Biochemist: The target is a Mycoplasma ribonuclease: MRYSFTEAEAASDESGKGDFFGGLHISLTYLDSEGYILLKNENILQKINDSKLLSDATVYYLAPKLQELLDWRILSISFEISEYNRIYEKFQNINLLLSYGHNLLWEKLEKLLREKGKLFPPKTIVDQFCTAKKYYQHLESINIEGINLTFFETKAEQKYLSCAISSIISRYLFLEEVDKLSKSLDYELPLGASSAVVRAFGVLHRKRGFKAEQYCKTHFKTLEEAKRLPSA

The starting binder is a nanobody: EVQLVESGGGVVQPGRSLRLSCAASGFDSFFDLSHWVRQAPGKGLEWIGNIVMFVFKDYNPSLKSLVTISRDDSTNTLYLQMNSLRAEDTAIYYCARSLTYDDFSGSAYWGKGTLVTVSS

Structure prediction before any mutation:
């Protein structure tokens, strides 16, 4: 077993932070004994353990099954590109936006567990996108104290089952968004912020009716670079 | 000065719909949680739902099919749409603003309320 499960835990993770096309998606997974047993009984646990480097195909396969099995134990918030740029203008900092979004899910979990008569889990993990100190400083700058969490760790999806699941769900939500955008453009959008996305934008921005803010994170420097290139 | 003013209450027949409004002033916080809460005669406060950043909504599961919360950010106005009203929906309806996700706890700002009476 790659993951050890000895007590209730919860973990949050995001997808889309480094991608020029598409929005930002955050998920939080709560696992208690009952949730763990659901995963074991459906052989989902084995598939997660065997997938050392999860392909996007594996993410598409696992995520819907995980959502069905774990149900209320998985919480998500999505800043899809249609709203992302307007929301980003209020934050002006992607780590502030992430800190806000992660904390919102932790607050939702705390409320949900209280309503169910369950204790908040002793093991709480954020897949680190900035230091814990910075995370709480970001929240403080917008007058939010934040839920007190146990661990901020890089590559937490490799250590904690709840984080692995949140990583799968967040990636799935992001990929589903990008697929929808690609279909609306009749053009397969590349991921990331590399030269491939610069070239793709160069082709797309010349199409009639194309509006960058509907597809791209406009605060990325990639946008300025892409506007200078002729279409290929 | 922070002010929340509910309106749109009144007497309505069972089975009808009603939309309540909450006008907010003195706020410039996009990040605050906006709530609707009600109190039926002789009962405690009942959380109806909330909206965050005019996009993210949560509802009391028992009311989820009956209500819709929305916000017009340009006018800083919160709305509660209630459908298929029943006599048990008779209550004073409040809007509230808070900094935390927890229902109407602690240091939330409250309006004065608007009375809805569902009566034939």
């Amino acid at each position: 077993m790659r993951y050890s499960f000895t007590e209730a835990e919860a973990a949050s993770d995001e997808s889309g932070k480094g991608d020029f096309f598409g929005g930002l998606h955050i998920s939080l997974t709560y696992l208690d004994s009952e949730g763990y047993i659901l995963l074991k009984n459906e052989n989902i646990l084995q598939k997660i353990n065997d997938s050392k480097l999860l392909s996007d195909a594996t993410v598409y396969y696992l995520a819907p099954k995980l959502q069905e099995l774990l149900d209320w134990r998985i919480l998500s918030i999505s800043f899809e590109i249609s709203e992302y740029n307007r929301i980003y203008e209020k934050f002006q900092n992607i780590n502030l936006l992430l800190s806000y979004g992660h904390n919102l899910l932790w607050e939702k979990l705390e409320k949900l567990l209280r309503e169910k008569g369950k204790l908040f889990p002793p093991k709480t993990i954020v897949d680190q996108f900035c230091t814990a100190k910075k995370y709480y400083q970001h929240l403080e700058s917008i007058n939010i104290e934040g839920i007190n969490l146990t661990f901020f760790e890089t590559k937490a999806e490799q250590k904690y089952l709840s984080c692995a699941i949140s990583s799968i769900i967040s990636r799935y939500l992001f990929l589903e968004e990008v697929d929808k955008l690609s279909k609306s453009l009749d053009y397969e959008l590349p991921l990331g912020a590399s030269s491939a996305v610069v070239r793709a934008f160069g082709v797309l921005h010349r199409k009639r009716g194309f509006k960058a803010e509907q597809y791209c994170k406009t605060h990325f420097k990639t946008l300025e670079e892409a506007k200078r290139l002729p279409s290929a | 000065e922070v002010q929340l003013v509910e309106s749109g209450g009144g007497v309505v027949q069972p089975g009808r719909s009603l939309r309540l409004s909450c006008a907010a002033s003195g706020f410039d916080s996009f990040f605050d949680l906006s709530h609707w809460v009600r109190q039926a005669p002789g009962k405690g406060l009942e959380w109806i739902g909330n909206i965050v950043m005019f996009v993210f909504k949560d509802y009391n599961p028992s009311l989820k099919s009956l209500v819709t919360i929305s916000r017009d950010d340009s006018t800083n106005t919160l709305y509660l749409q209630m459908n298929s009203l029943r006599a048990e929906d008779t209550a004073i309806y409040y809007c509230a603003r808070s900094l935390t996700y927890d229902d109407f706890s602690g240091s939330a700002y409250w309006g004065k309320g608007t009375l809805v009476t569902v009566s034939s």

Where do they meet?

Structural biologist: Every structure and binding outcome here is computed, not measured. Numbering runs sequentially along each chain, without an antibody scheme. The nanobody's CDR1 and CDR2 loops cover a largely hydrophobic patch, including the target's strand residue F79 and helical residues I87, F91 and Y100. CDR3 lies against a charged helical stretch bearing the target's E107, K108, K111 and R114. Each candidate is compared with its parent, the best design so far.

Biochemist: What does F to W at position 31 in CDR1 do?

Structural biologist: It underperforms in silico. F31 nestles against the target's F91 and I142 and makes a backbone hydrogen bond to its Y100. The tryptophan candidate has no reliable pose, so crowding by the larger ring is only a guess.

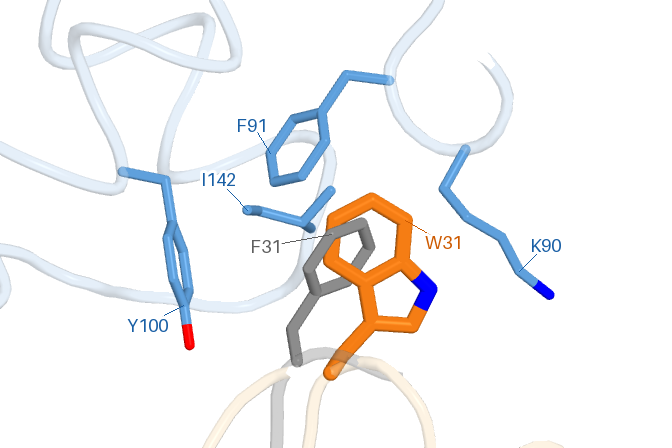
F to W at position 31, with the old side chain gray, the new one orange and target residues K90, F91, Y100 and I142 blue. Each close-up shows one of several predicted models, with close polar atoms joined by dashes; the text follows the consensus of the predictions, so the two can differ.

Biochemist: And Y to K at position 101 in CDR3?

Structural biologist: That is predicted to bind more weakly. Y101 lies across the target's L104, E107, K108 and K111, with a backbone hydrogen bond to E107. The lysine candidate cannot be placed with confidence, but losing the ring's broad surface may be the cost.

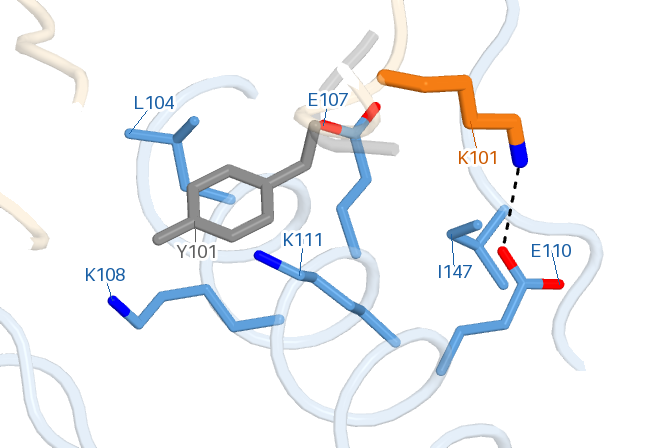
Y to K at position 101, with target residues L104, E107, K108 and K111.

Biochemist: What about L to I at position 99 in CDR3?

Structural biologist: The prediction is essentially unchanged. Leucine only grazes the target's loop residues N143 and I144. Isoleucine meets them more fully, without evident benefit, so the parent stays.

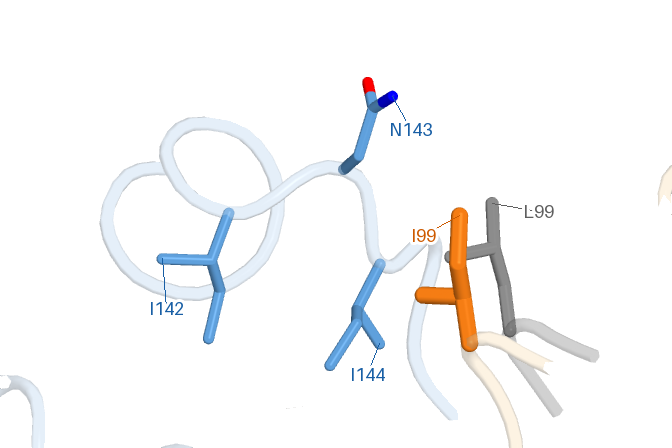
L to I at position 99, with target residues I142, N143 and I144.

Biochemist: M to L at position 53 in CDR2?

Structural biologist: It outperforms the parent in silico by a wide margin and replaces it. Both side chains touch the target's F79, F91 and Y100. With the partners unchanged, I infer that branched, less flexible leucine fits this aromatic cluster better.

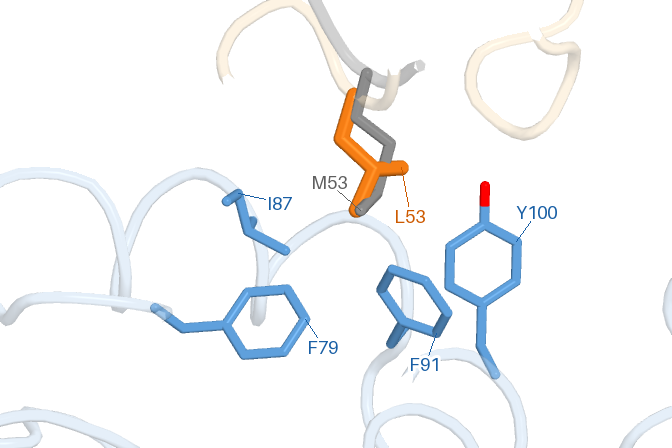
M to L at position 53, with target residues F79, I87, F91 and Y100.

Biochemist: How does L to K at position 99 fare?

Structural biologist: The calculation favors it, and it joins L53 in the parent. Either residue rests against the target's N143. Lysine may suit that polar neighbor better than leucine or isoleucine, though the contacts alone don't explain the gain.

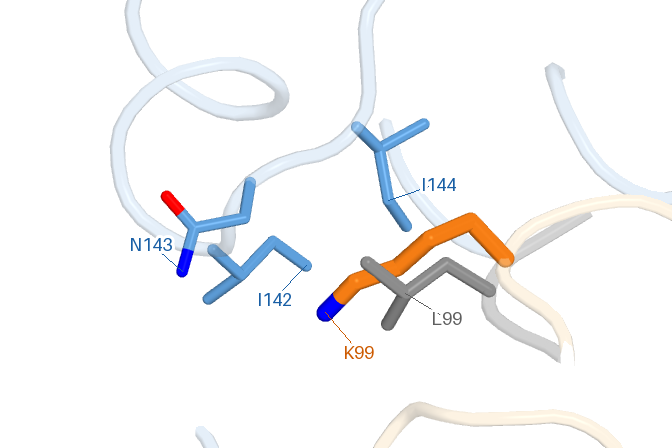
L to K at position 99, with target residues I142, N143 and I144.

Biochemist: D to W at position 102 in CDR3?

Structural biologist: It comes out about level, so D102 stays. A salt bridge to the target's R114 gives way to packing against its K111, while the binder's V52 and L53 gain contacts with target L104 and I87, respectively. The gains and loss may cancel.

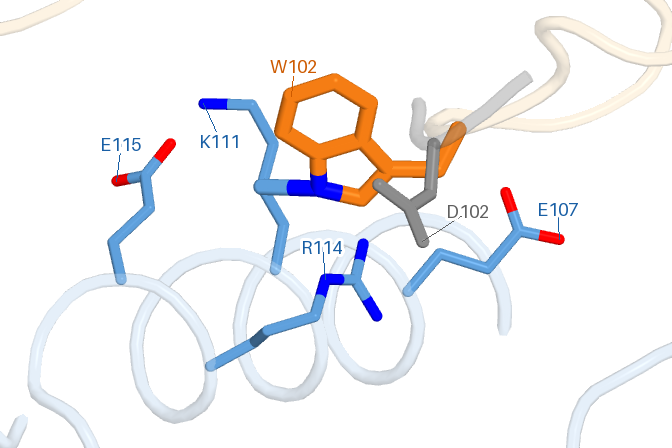
D to W at position 102, with target residues K111 and R114.

Biochemist: And D to E at position 58 in CDR2?

Structural biologist: The calculation has no real preference, and D58 remains. Both acids form a salt bridge with the target's K108, suggesting that either length serves. The binder's F54 also picks up target R86 and I87, to no clear effect.

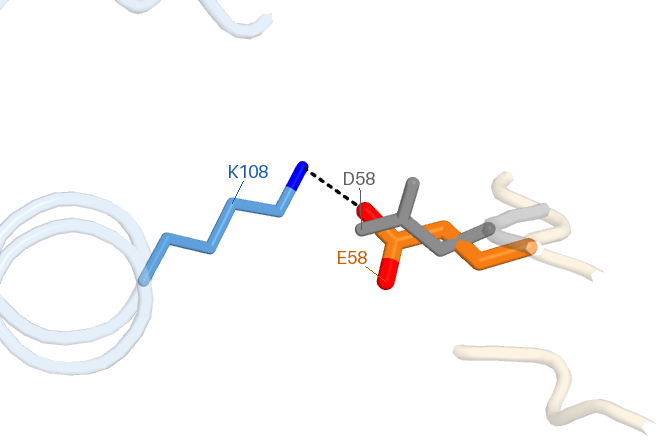
D to E at position 58, with target residue K108.

Biochemist: What happens with L to Y at position 53?

Structural biologist: This substitution is disfavored by the calculation. Tyrosine keeps leucine's three aromatic partners, but the binder's F56 leaves the target's S78 and F79 for L104. The bulkier ring may push CDR2 off the strand, a cost that added contacts from the binder's V52 and F54 apparently don't repay.

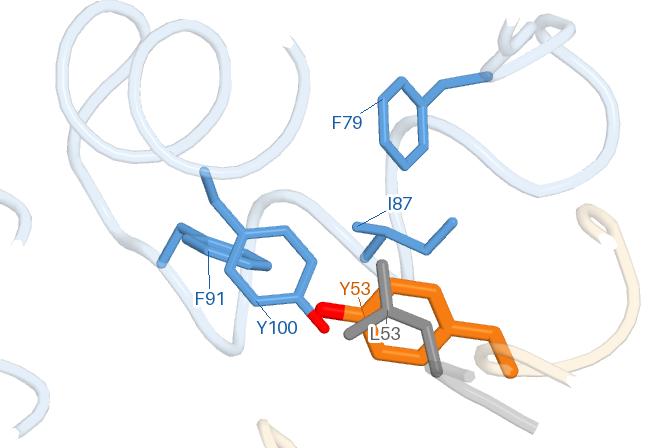
L to Y at position 53, with target residues F79, I87, F91 and Y100.

Biochemist: V to I at position 55 in CDR2?

Structural biologist: Predicted binding is much the same. Valine touches the target's E83, and isoleucine reaches I87 too. The extra carbon seems to add little, and the parent keeps valine.

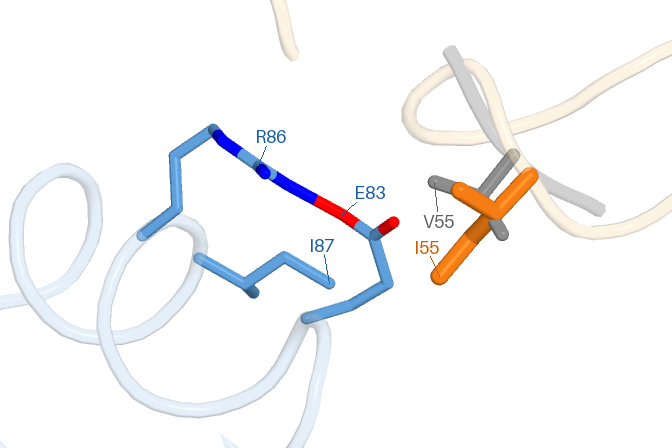
V to I at position 55, with target residues E83, R86 and I87.

Biochemist: What about T to Y at position 100 in the binder's CDR3?

Structural biologist: It roughly ties with the parent and isn't kept. Threonine leans on the target's E107, whereas tyrosine lies against its I144 and E145 and hydrogen-bonds to the E145 backbone. That looks like an even trade.

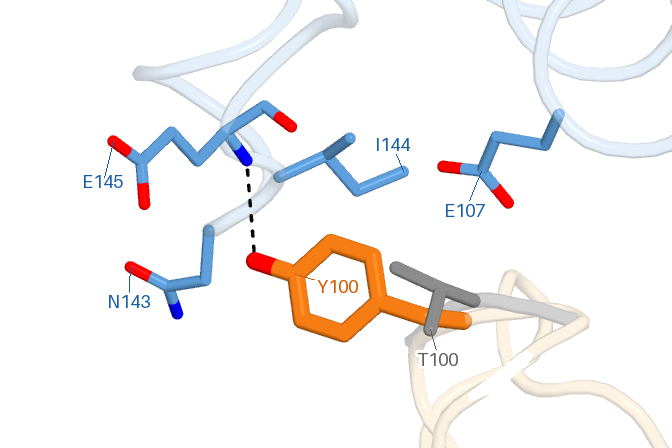
T to Y at binder position 100, with target residues E107, I144 and E145.

Biochemist: V to L at position 52 in CDR2?

Structural biologist: It makes no appreciable difference in silico, so V52 stays. Leucine keeps valine's contact with target Y100 and adds L104, while the binder's F54 gains target R86 and I87. Perhaps offsetting this, the binder's D58 loses its salt bridge and K99 its contact with target N143.

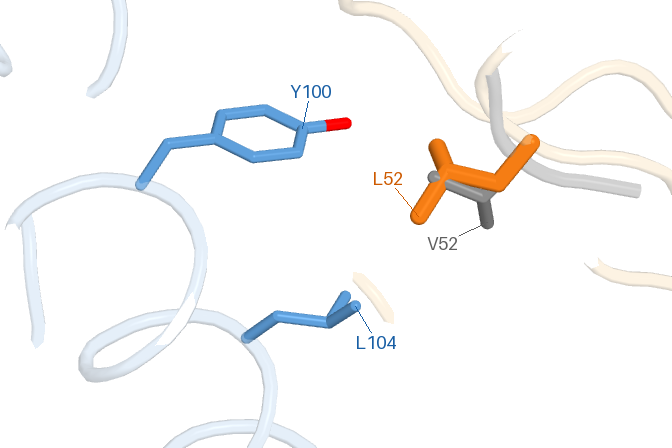
V to L at position 52, with target residues Y100 and L104.

Biochemist: And L to M at position 53?

Structural biologist: The reversion is predicted to bind more weakly. The target's F79, F91 and Y100 remain in contact, and the binder's F30 even gains F91. This supports the idea that shape matters here beyond which residues touch.

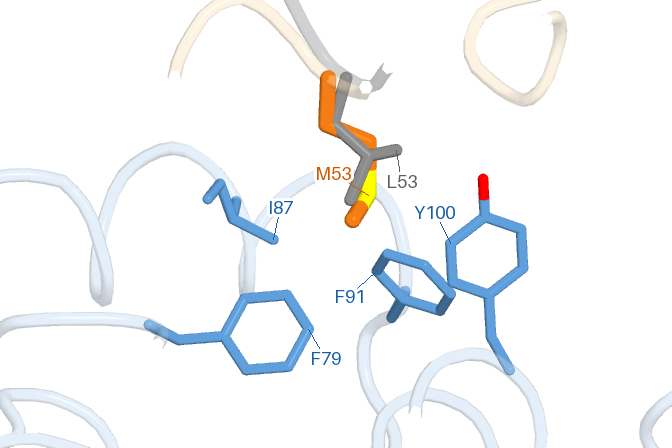
L to M at position 53, with target residues F79, I87, F91 and Y100.

Biochemist: S to F at position 107 in the binder's CDR3?

Structural biologist: This candidate is predicted to bind more tightly and becomes the parent. Neither side chain touches the target consistently. Elsewhere, the binder's D103 gains a salt bridge with target R114, while its K99 stops packing against target N143. Phenylalanine may act indirectly by shaping CDR3, but that is an inference.

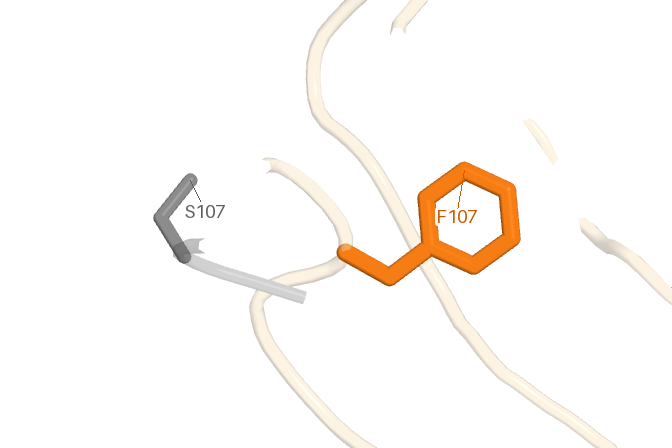
S to F at position 107, with the old binder laid onto the new pose and no target residue near enough to draw.

Biochemist: How does Y to D at position 101 do?

Structural biologist: It underperforms in silico. Aspartate forms salt bridges with the target's K108 and K111 and a backbone hydrogen bond to E107, but gives up tyrosine's packing against all three and L104. Charge pairing apparently cannot replace that covered surface.

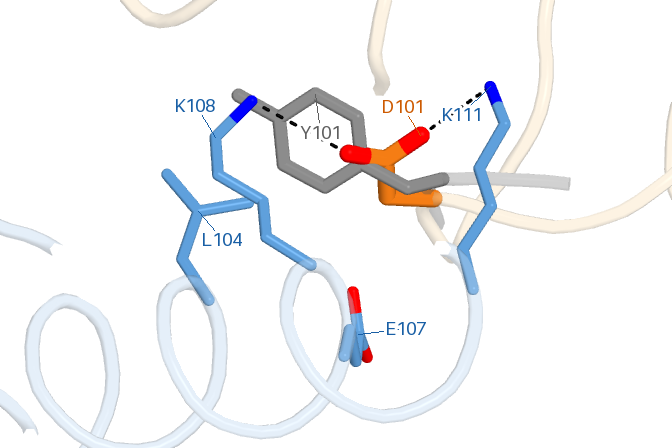
Y to D at position 101, with target residues L104, E107, K108 and K111.

Biochemist: L to W at position 53?

Structural biologist: The calculation strongly disfavors it. Tryptophan retains the target's F91 and Y100 and reaches I87 and K90, but loses F79. The binder's F56 again leaves target S78 and F79, now touching L105, while its Y101 gains a backbone hydrogen bond to target E107. As with tyrosine at 53, excess bulk probably dislodges CDR2 from the strand.

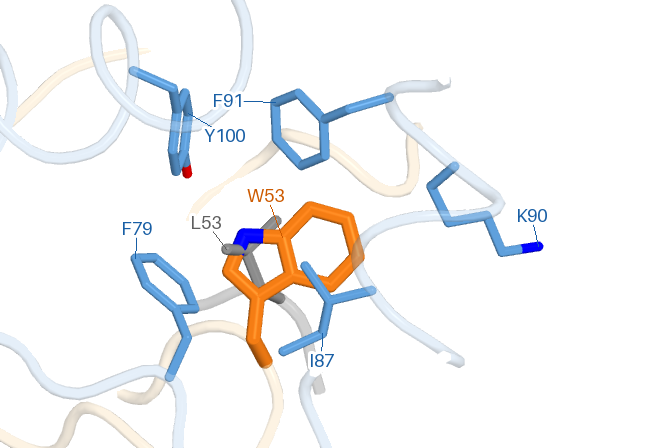
L to W at position 53, with target residues F79, I87, K90, F91 and Y100.

Biochemist: What about Y to E at position 101?

Structural biologist: Weaker binding is predicted. Glutamate pairs with the target's K108 and K111, keeps some packing against E107 and K108, and makes a backbone hydrogen bond to E107. However, tyrosine's contact with target L104 disappears, as does the salt bridge from the binder's D103. Again, the ring seems worth more than a complementary charge.

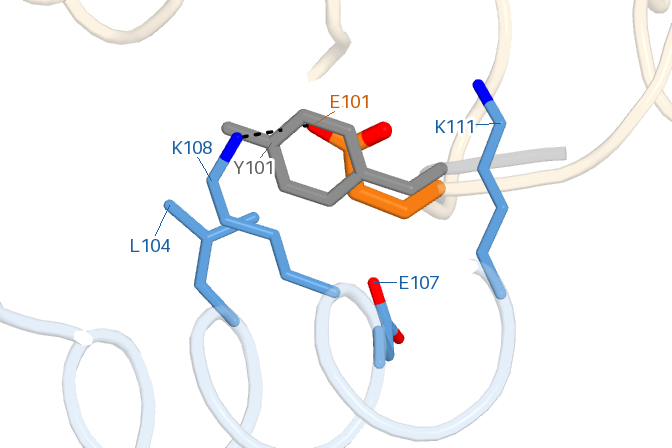
Y to E at position 101, with target residues L104, E107, K108 and K111.

Biochemist: Which candidate ranks highest overall?

Structural biologist: The one combining M to L at position 53, L to K at position 99 and S to F at position 107. It is predicted to bind far more tightly than the start, with a confidently modelled interface.

Its sequence is: EVQLVESGGGVVQPGRSLRLSCAASGFDSFFDLSHWVRQAPGKGLEWIGNIVLFVFKDYNPSLKSLVTISRDDSTNTLYLQMNSLRAEDTAIYYCARSKTYDDFSGFAYWGKGTLVTVSS

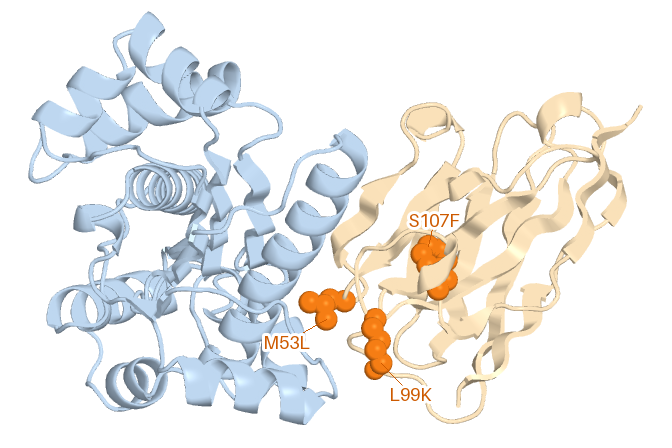
The whole final complex, with the target pale blue, the binder pale orange and side chains that differ from the start as orange spheres.

Biochemist: So what does this target want from a binder?

Structural biologist: The predictions favor a closely fitted hydrophobic center. Leucine at binder position 53 meets the target's F79, F91 and Y100, flanked by the binder's F31 on the same aromatic patch and F56 on the strand. Along the charged helix, they favor tyrosine at binder position 101, covering target L104 and the neighboring lysines.

Around that center, the modelled interface is polar: the binder's D58 pairs with target K108, its D102 and D103 pair with target R114, and its K99 hydrogen-bonds to the backbone of target N143. Phenylalanine at binder position 107 is favored without any lasting contact.

The calculations argue against methionine, tyrosine and especially tryptophan at 53, tryptophan at 31, and lysine or either acid at 101. The substitutions tried at binder positions 52, 55, 58, 100 and 102 are tolerated without benefit, so an added contact alone is no reason to expect tighter binding.